The binder covered a mostly helical surface of its target, a SiaC family regulatory phosphoprotein domain-containing protein from the Bacteroidota/Chlorobiota group. Leucines and a tyrosine lay there among lysines, small polar residues and a run of acidic side chains. The binder was a 124-residue nanobody, numbered here sequentially, as is the target, and not by an antibody scheme. All structures and binding changes were computed, and none was measured in the lab.

Target sequence: MESLKIEKTLNTPFVHLDPDTGKLEIKGRSVPENPLEFYTPINDWLERFKAQAAERVLSLDVELEYFNTSSSKCLLDVFKKIAQLKASGAAVEINWWCEEFDDDMIEAGKDYQDLLENITFNIRIIAEQ

Starting nanobody: QVQLQESGGGLVQAGGSLRLSCAASGRTSSIKAIGWFRQAPGKEREFVATVSWGGTIFVYADFVKGRFTLSRDNAKNMVYLQMNSLKPEDTAVYYCGAFLSLSGLTTVEGADYWGQGTQVTVSS

The predicted pose of the binder on its target:
């Protein structure tokens, strides 16, 4: 299957889903006017990846400067899709990257981690210089 | 055991506002989310809005369209539903439900505990 690549905008994050390496990335700012429309291709890609998930290793890196409330549910749906890949036989992890001292983003990561009981969800700190 | 108690219902004119409260007690450490549902006469109970216990994740039904806002008081185990621009169609008994798992955060079947409900009546 082909990779999914979405270029960053002021209101939407960069996305790269690489089926060959298993490296998945969402980076930037998530305040789309239509969050369901933005996130649907990502969830569709993950659903199709199930066919080759057995014994694969996947890592999703999320580094968001900000996300709005409508994106919060869409992100949970993405994380649930990652969890479903584990049930299909993949080894999966999610890395939630936060700037040091961004307490709101750190607490958001803890909330997702708490909700996602059966998946490795790591909170990663980016040290500021 | 989780116990939920709603308050804040009442009679209001169309265009008005009400703030509903849901107080959680008992083994609240097991709660993953609190949701609001409503049941109008002759209709099935329907999803309104859910917030994660940590207060970061919000889900709203489409009919809300920004008129209702969830919030959580971290210190008091309270969830609030601020309802603005109320319409006669919003008339219903409003229930809060507690979810102990991710399953069905927007469904009646997914909620593990319920409050007794509070009546909201919107007159024209």
């Amino acid at each position: 299957m082909e990779s999914l690549k979405i270029e960053k905008t002021l209101n939407t994050p960069f996305v790269h889903l690489d089926p060959d390496t298993g490296k998945l990335e969402i980076k930037g700012r998530s305040v789309p006017e239509n969050p369901l429309e933005f996130y649907t291709p990502i969830n569709d890609w993950l659903e199709r990846f199930k066919a080759q998930a057995a014994e694969r290793v996947l890592s999703l890196d999320v580094e968001l400067e900000y996300f709005n409330t409508s994106s919060s549910k869409c992100l949970l749906d993405v994380f649930k899709k990652i969890a479903q890949l584990k049930a299909s036989g993949a080894a999966v992890e999610i890395n939630w990257w936060c700037e040091e001292f961004d307490d709101d983003m750190i607490e958001a990561g803890k909330d997702y981690q708490d909700l996602l009981e059966n998946i490795t969800f790591n909170i990663r700190i980016i040290a500021e210089q | 055991q989780v116990q939920l108690q709603e308050s804040g219902g009442g009679l209001v004119q169309a265009g008005g506002s009400l703030r509903l409260s849901c107080a959680a007690s008992g083994r609240t450490s097991s709660i993953k989310a609190i949701g609001w549902f409503r049941q109008a006469p002759g209709k099935e109970r329907e999803f309104v809005a859910t917030v994660s216990w940590g207060g970061t994740i919000f889900v709203y039904a489409d009919f809300v369209k920004g008129r209702f806002t969830l919030s959580r008081d971290n210190a008091k185990n309270m969830v609030y539903l601020q309802m603005n621009s109320l319409k006669p169609e919003d008339t219903a008994v409003y229930y809060c439900g507690a979810f102990l798992s991710l399953s069905g955060l927007t469904t009646v079947e997914g909620a593990d505990y319920w409050g007794q409900g509070t009546q909201v009546t919107v007159s024209s």

## Mutant 1: T56R+L102N

When T56R+L102N was applied to the starting nanobody, predicted binding rose sharply. The start had no reliable placement on the target. Now Arg56 in CDR2 formed a salt bridge with target Asp104, lay against Glu107 and Ala108, and made a backbone hydrogen bond to Asp111. Asn102 in CDR3 packed against target Lys80 and Leu115 and hydrogen-bonded to both. Arginine plausibly suited the acidic helix, but neither replacement could be credited alone. This mutant became the reference, the best design so far, on which further replacements were made.

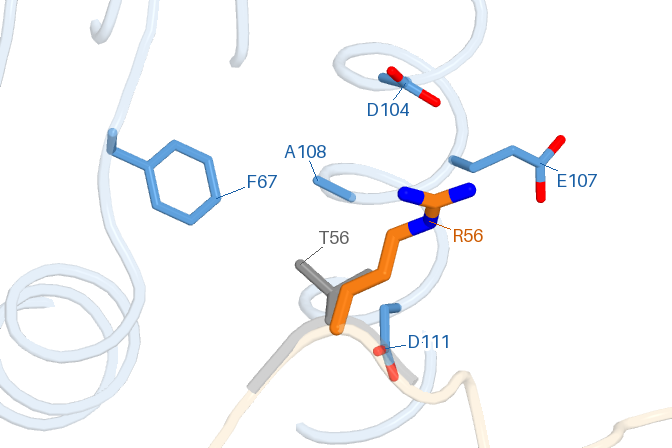
T56R near target Asp104, Glu107, Ala108 and Asp111, with the old side chain gray, the new one orange and target residues blue. Throughout, dashed lines are the polar contacts of just the one model drawn; the text counts only contacts that most of the models share.

## Mutant 2: R56T+D112A

Judged against the reference, R56T+D112A left predicted binding about the same, and it was not kept. Binder Thr56 gave up the salt bridge but packed against target Ala108 and Asp111 and added a hydrogen bond to Asp111, perhaps in compensation. Binder position 112, in CDR3, had no lasting contact in either form. Arg56 therefore seemed dispensable, which pointed to Asn102 as the likelier source of the earlier gain.

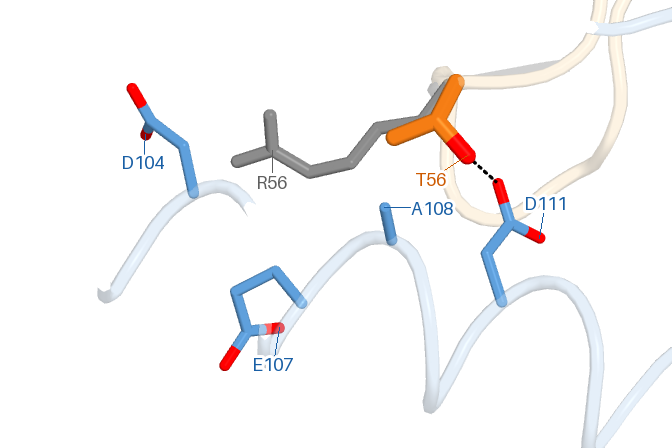
R56T beside target Asp104, Glu107, Ala108 and Asp111.

## Mutant 3: I57L+F58N

With I57L+F58N, modelled affinity fell far below that of the reference. In CDR2, Ile57 had nestled among target Leu76, Asp111, Tyr112 and Leu115, while Phe58 had rested on target Thr69 with a backbone hydrogen bond to Ser72. The mutant could not be placed reliably, possibly because both neighbouring patches of packing were disturbed.

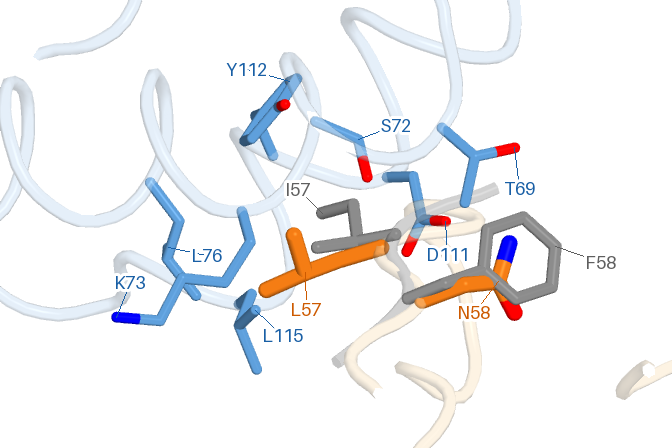
I57L+F58N overlaid on the reference pose, near target Thr69, Ser72, Leu76 and Tyr112.

## Mutant 4: I57L+F58K

Per the model, binding after I57L+F58K moved steeply downward from the reference. Binder Leu57 reached target Phe67 but left Leu76 and Leu115. Binder Lys58 kept the backbone bond to target Ser72 without covering Thr69, and binder Gly54 and Gly55 lost their backbone bonds to target Asp111. The loop as a whole appeared to sit less well.

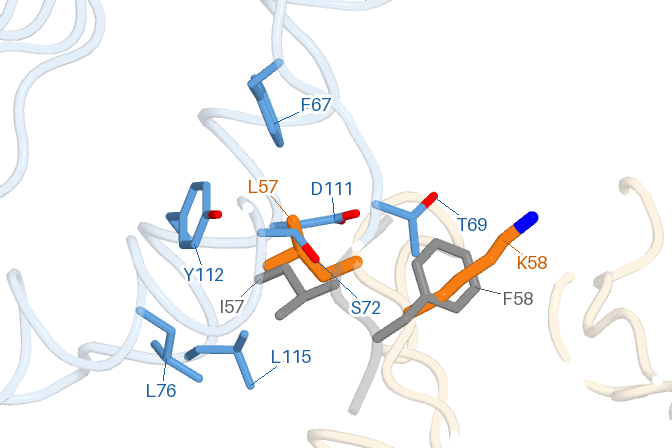
I57L+F58K with target Phe67, Thr69, Leu76, Tyr112 and Leu115.

## Mutant 5: I57N+L105F

I57N+L105F was expected to weaken the complex greatly, and no dependable binding mode emerged. Asparagine put a polar amide where binder Ile57 had met target leucines and tyrosine, probably a poor exchange. Leu105 in CDR3 had only grazed target Leu76 and Lys80, though a bulkier ring there may also have mattered.

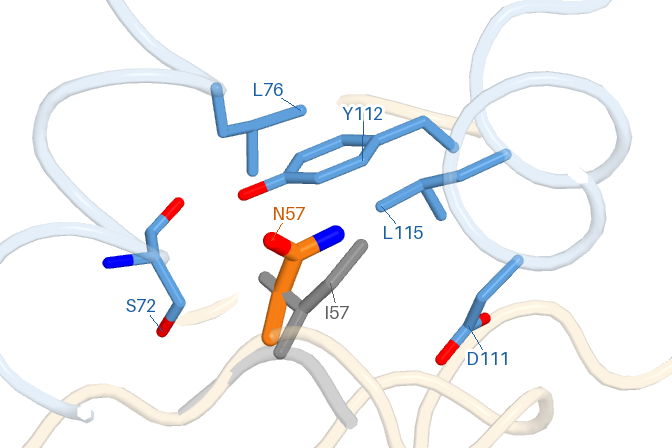
I57N overlaid on the reference pose, among target Leu76, Tyr112 and Leu115.

## Mutant 6: F58W+L105R

When F58W+L105R was introduced, predicted binding dropped heavily, leaving no trustworthy structure. Tryptophan may have been too large for the place binder Phe58 held on target Thr69. Alternatively, binder Arg105 may have brought unwelcome positive charge near target Lys80.

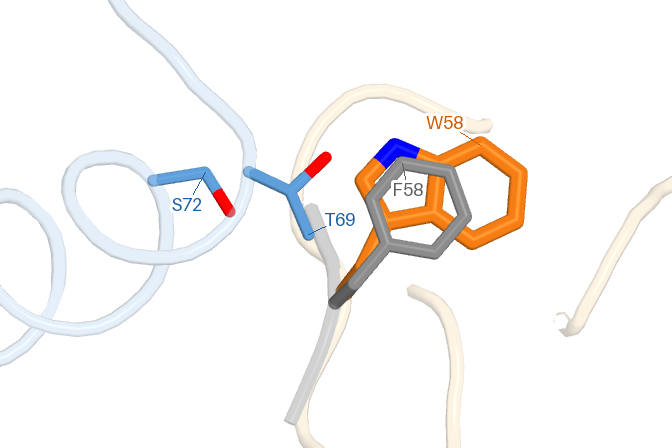
F58W overlaid on the reference pose, beside target Thr69 and Ser72.

## Mutant 7: I57V+T106D

Compared with the reference, I57V+T106D conferred improved predicted binding and became the new reference. Binder Val57, β-branched like isoleucine, kept target Leu76, Tyr112 and Leu115 and traded Asp111 for Ser72, while binder Arg56 gained packing against target Asp111. Position 106 in CDR3 made no persistent contact before or after, so the contacts could not explain any share it had in the gain.

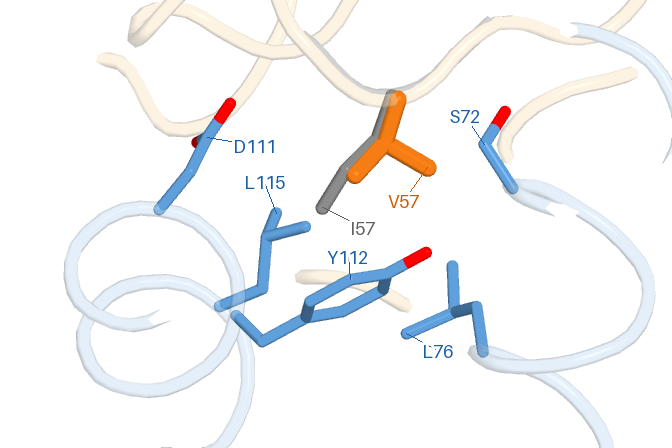
I57V among target Ser72, Leu76, Asp111, Tyr112 and Leu115.

## Mutant 8: S52N+R56K

With S52N+R56K, computed affinity decreased greatly relative to the reference, and the binder's placement became uncertain. Ser52 in CDR2 had hydrogen-bonded to target Asp111 and touched Leu115, in a space perhaps too tight for asparagine. Lysine kept the charge of binder Arg56 but lacked its broad guanidinium group.

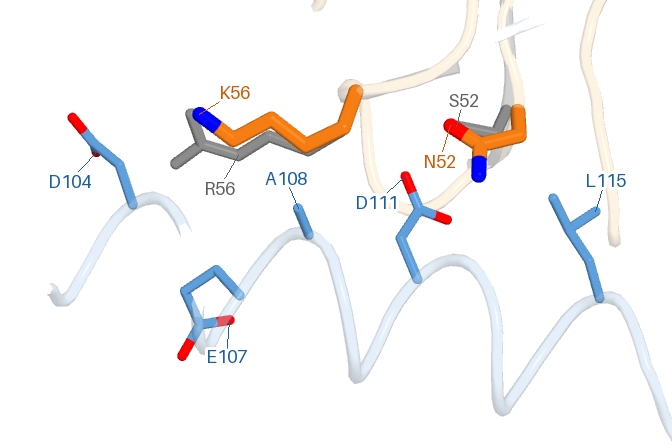
S52N+R56K overlaid on the reference pose, near target Asp104, Asp111 and Leu115.

## Mutant 9: S52Y+N102D

In the model, binding after S52Y+N102D moved far below the reference, with no settled pose. Tyrosine probably crowded the site of binder Ser52. Aspartate at binder position 102 might have paired with target Lys80, but its side chain could not donate a hydrogen bond to the Leu115 backbone as asparagine could.

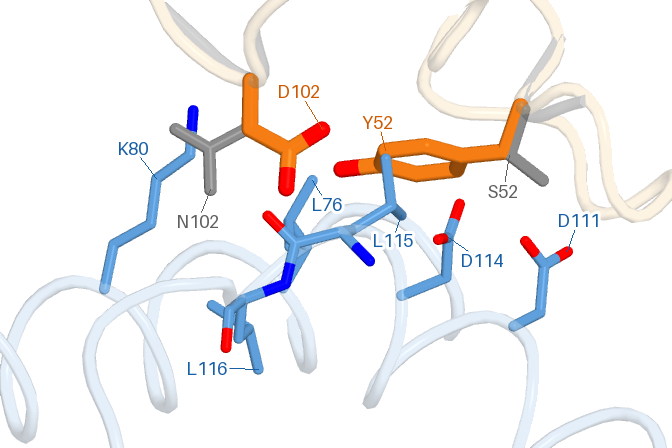
S52Y+N102D overlaid on the reference pose, near target Lys80, Asp111 and Leu115.

## Mutant 10: F58R+L100I

F58R+L100I was predicted to weaken the complex severely. Binder Arg58 nevertheless kept the contacts with target Thr69 and Ser72, and Ile100 in CDR3 lost only a glancing touch on target Glu117. The contacts did not explain so large a fall.

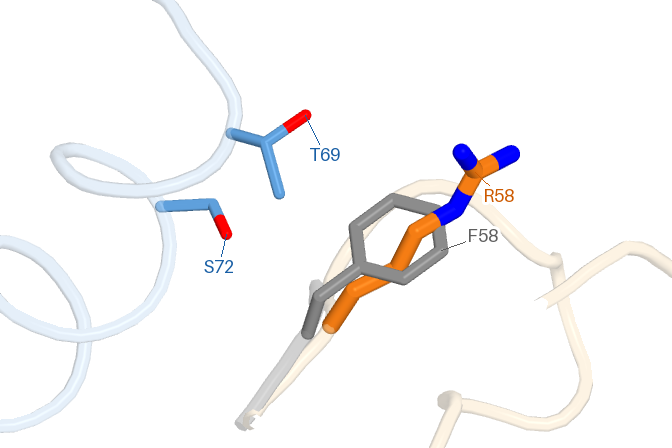
F58R beside target Thr69 and Ser72.

## Mutant 11: G55L+F58N

Once G55L+F58N was applied, modelled binding went down sharply and no credible placement remained. Gly55 in CDR2 had made a backbone hydrogen bond to target Asp111, possibly in a conformation that leucine adopts poorly. Binder position 58 also lost the ring that had covered target Thr69.

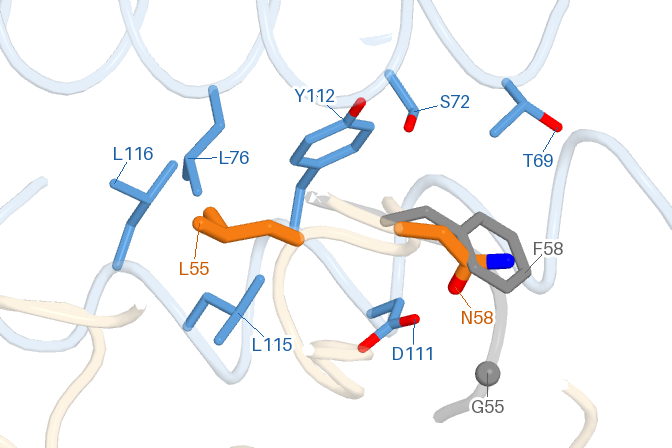
G55L+F58N overlaid on the reference pose, near target Thr69, Ser72 and Asp111.

## Mutant 12: K32R+G55H

Set against the reference, K32R+G55H gave greatly diminished predicted binding and no reliable pose. Lys32 in CDR1 had formed salt bridges with target Asp114 and Glu117 and a hydrogen bond to the Asp114 backbone. Arginine preserved the charge, so its different shape, or the new bulk at binder position 55, was the likelier cause.

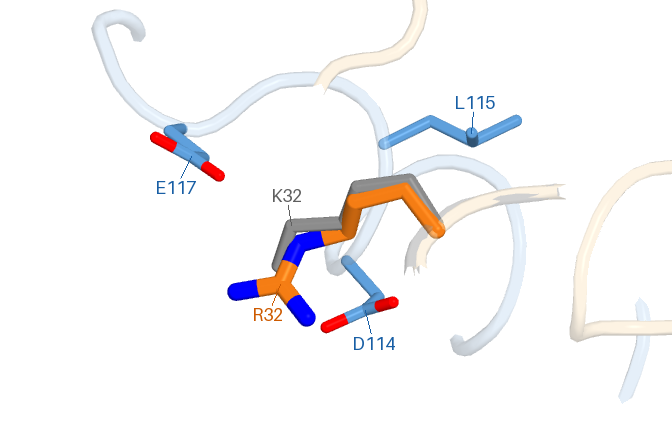
K32R overlaid on the reference pose, beside target Asp114, Leu115 and Glu117.

## Mutant 13: S52I+R56K

With S52I+R56K, predicted affinity was far lower than for the reference, and the complex could not be modelled with confidence. Isoleucine removed the binder Ser52 hydroxyl that had bonded to target Asp111. Since binder position 56 had tolerated threonine, serine looked the costlier loss, although R56K was never tested alone.

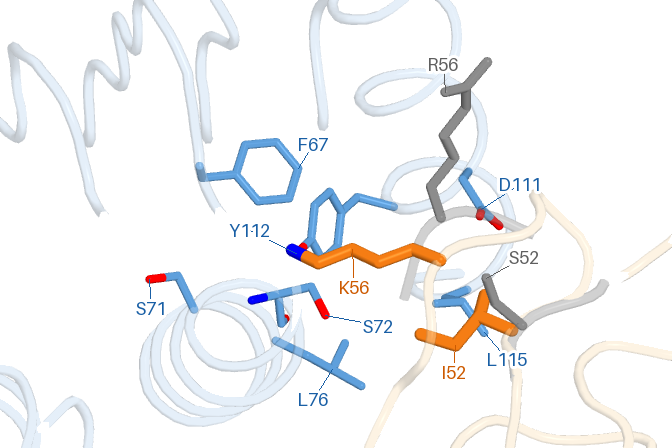
S52I+R56K overlaid on the reference pose, near target Asp111, Tyr112 and Leu115.

## Mutant 14: G54F+L105M

According to the model, G54F+L105M moved binding downward from the reference. Phe54 in CDR2 kept its backbone bond and added packing against target Glu107, Lys110 and Asp111. Binder Met105 met target Leu115, and binder Arg56 gained a salt bridge with target Glu107. However, binder Lys32 lost its bonds to target Asp114 and its packing against Glu117, which may have outweighed the additions.

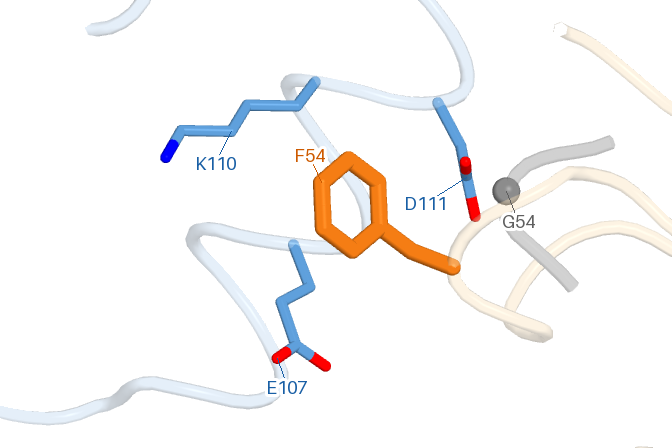
G54F beside target Glu107, Lys110 and Asp111.

## Mutant 15: I31G+F58S

I31G+F58S was expected to leave the complex much weaker. Binder Ser58 retained the backbone bond to target Ser72 but no longer packed against Thr69. Ile31 in CDR1 had merely brushed target Asp114, so the missing ring seemed more important, though glycine might also have loosened CDR1.

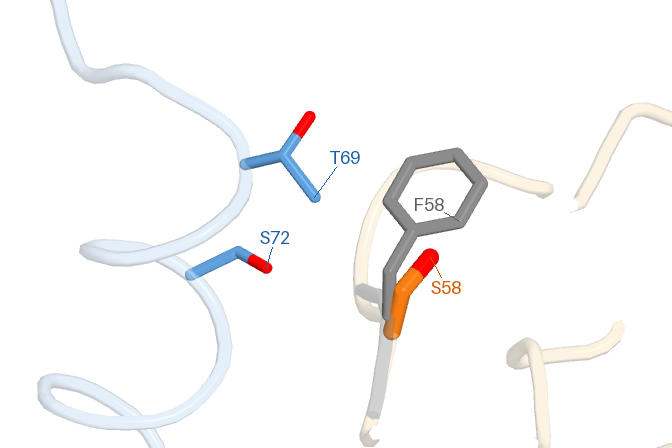
F58S beside target Thr69 and Ser72.

## Mutant 16: V57I+V59L

When V57I+V59L was applied to the reference, predicted binding went up, and both replacements were kept. Binder Ile57 packed against target Ser72, Leu76, Asp111 and Tyr112. Leu59 in CDR2 lay against target Lys73, as valine had, perhaps fitting better with its longer reach. Packing against target Leu115 was lost from binder positions 52 and 57, and against target Asp111 from binder Arg56, so the contacts gave no clear reason for the gain.

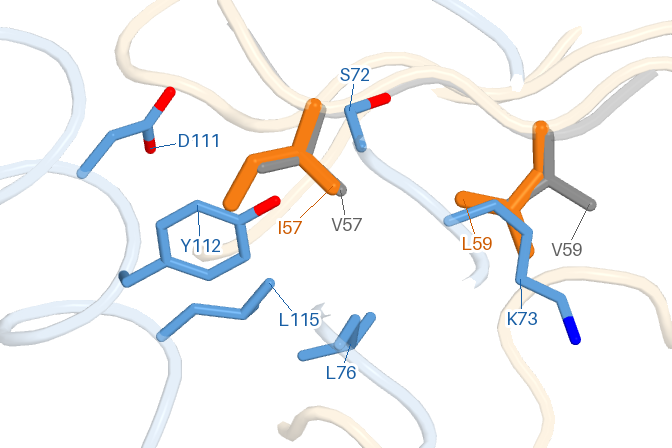
V57I+V59L with target Ser72, Lys73, Leu76, Asp111 and Tyr112.

## The resulting design

Mutant 16 was the best overall and was predicted to bind far better than the start, with a confidently modelled interface. Its net change was T56R+V59L+L102N+T106D.

Final nanobody: QVQLQESGGGLVQAGGSLRLSCAASGRTSSIKAIGWFRQAPGKEREFVATVSWGGRIFLYADFVKGRFTLSRDNAKNMVYLQMNSLKPEDTAVYYCGAFLSNSGLDTVEGADYWGQGTQVTVSS

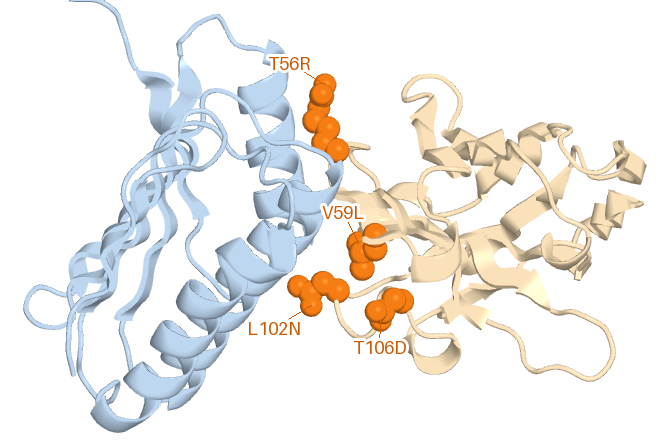
The whole final complex, with the target pale blue, the binder pale orange and side chains that differ from the start as orange spheres.

The predictions favored an interface carried by CDR2. Binder Ser52, Gly54, Gly55 and the backbone of Arg56 hydrogen-bonded to target Asp111, and threonine appeared to serve about as well as arginine at 56. The better designs had a β-branched hydrophobe at 57 against target Leu76 and Tyr112, phenylalanine at 58 joining framework Tyr60 on target Thr69, and an aliphatic residue at 59 on target Lys73. From the other loops, binder Lys32 paired with target Asp114, and binder Asn102 engaged target Lys80 and Leu115.

The predictions disfavored every mutant that enlarged binder Ser52, Gly54 or Gly55, replaced Phe58 or Leu105, or put leucine or asparagine at 57. All replacements came in pairs, so blame at any one position remained an inference. On balance, the models favored keeping the residues at 52, 54 and 55 small and avoiding extra bulk that cost existing polar contacts.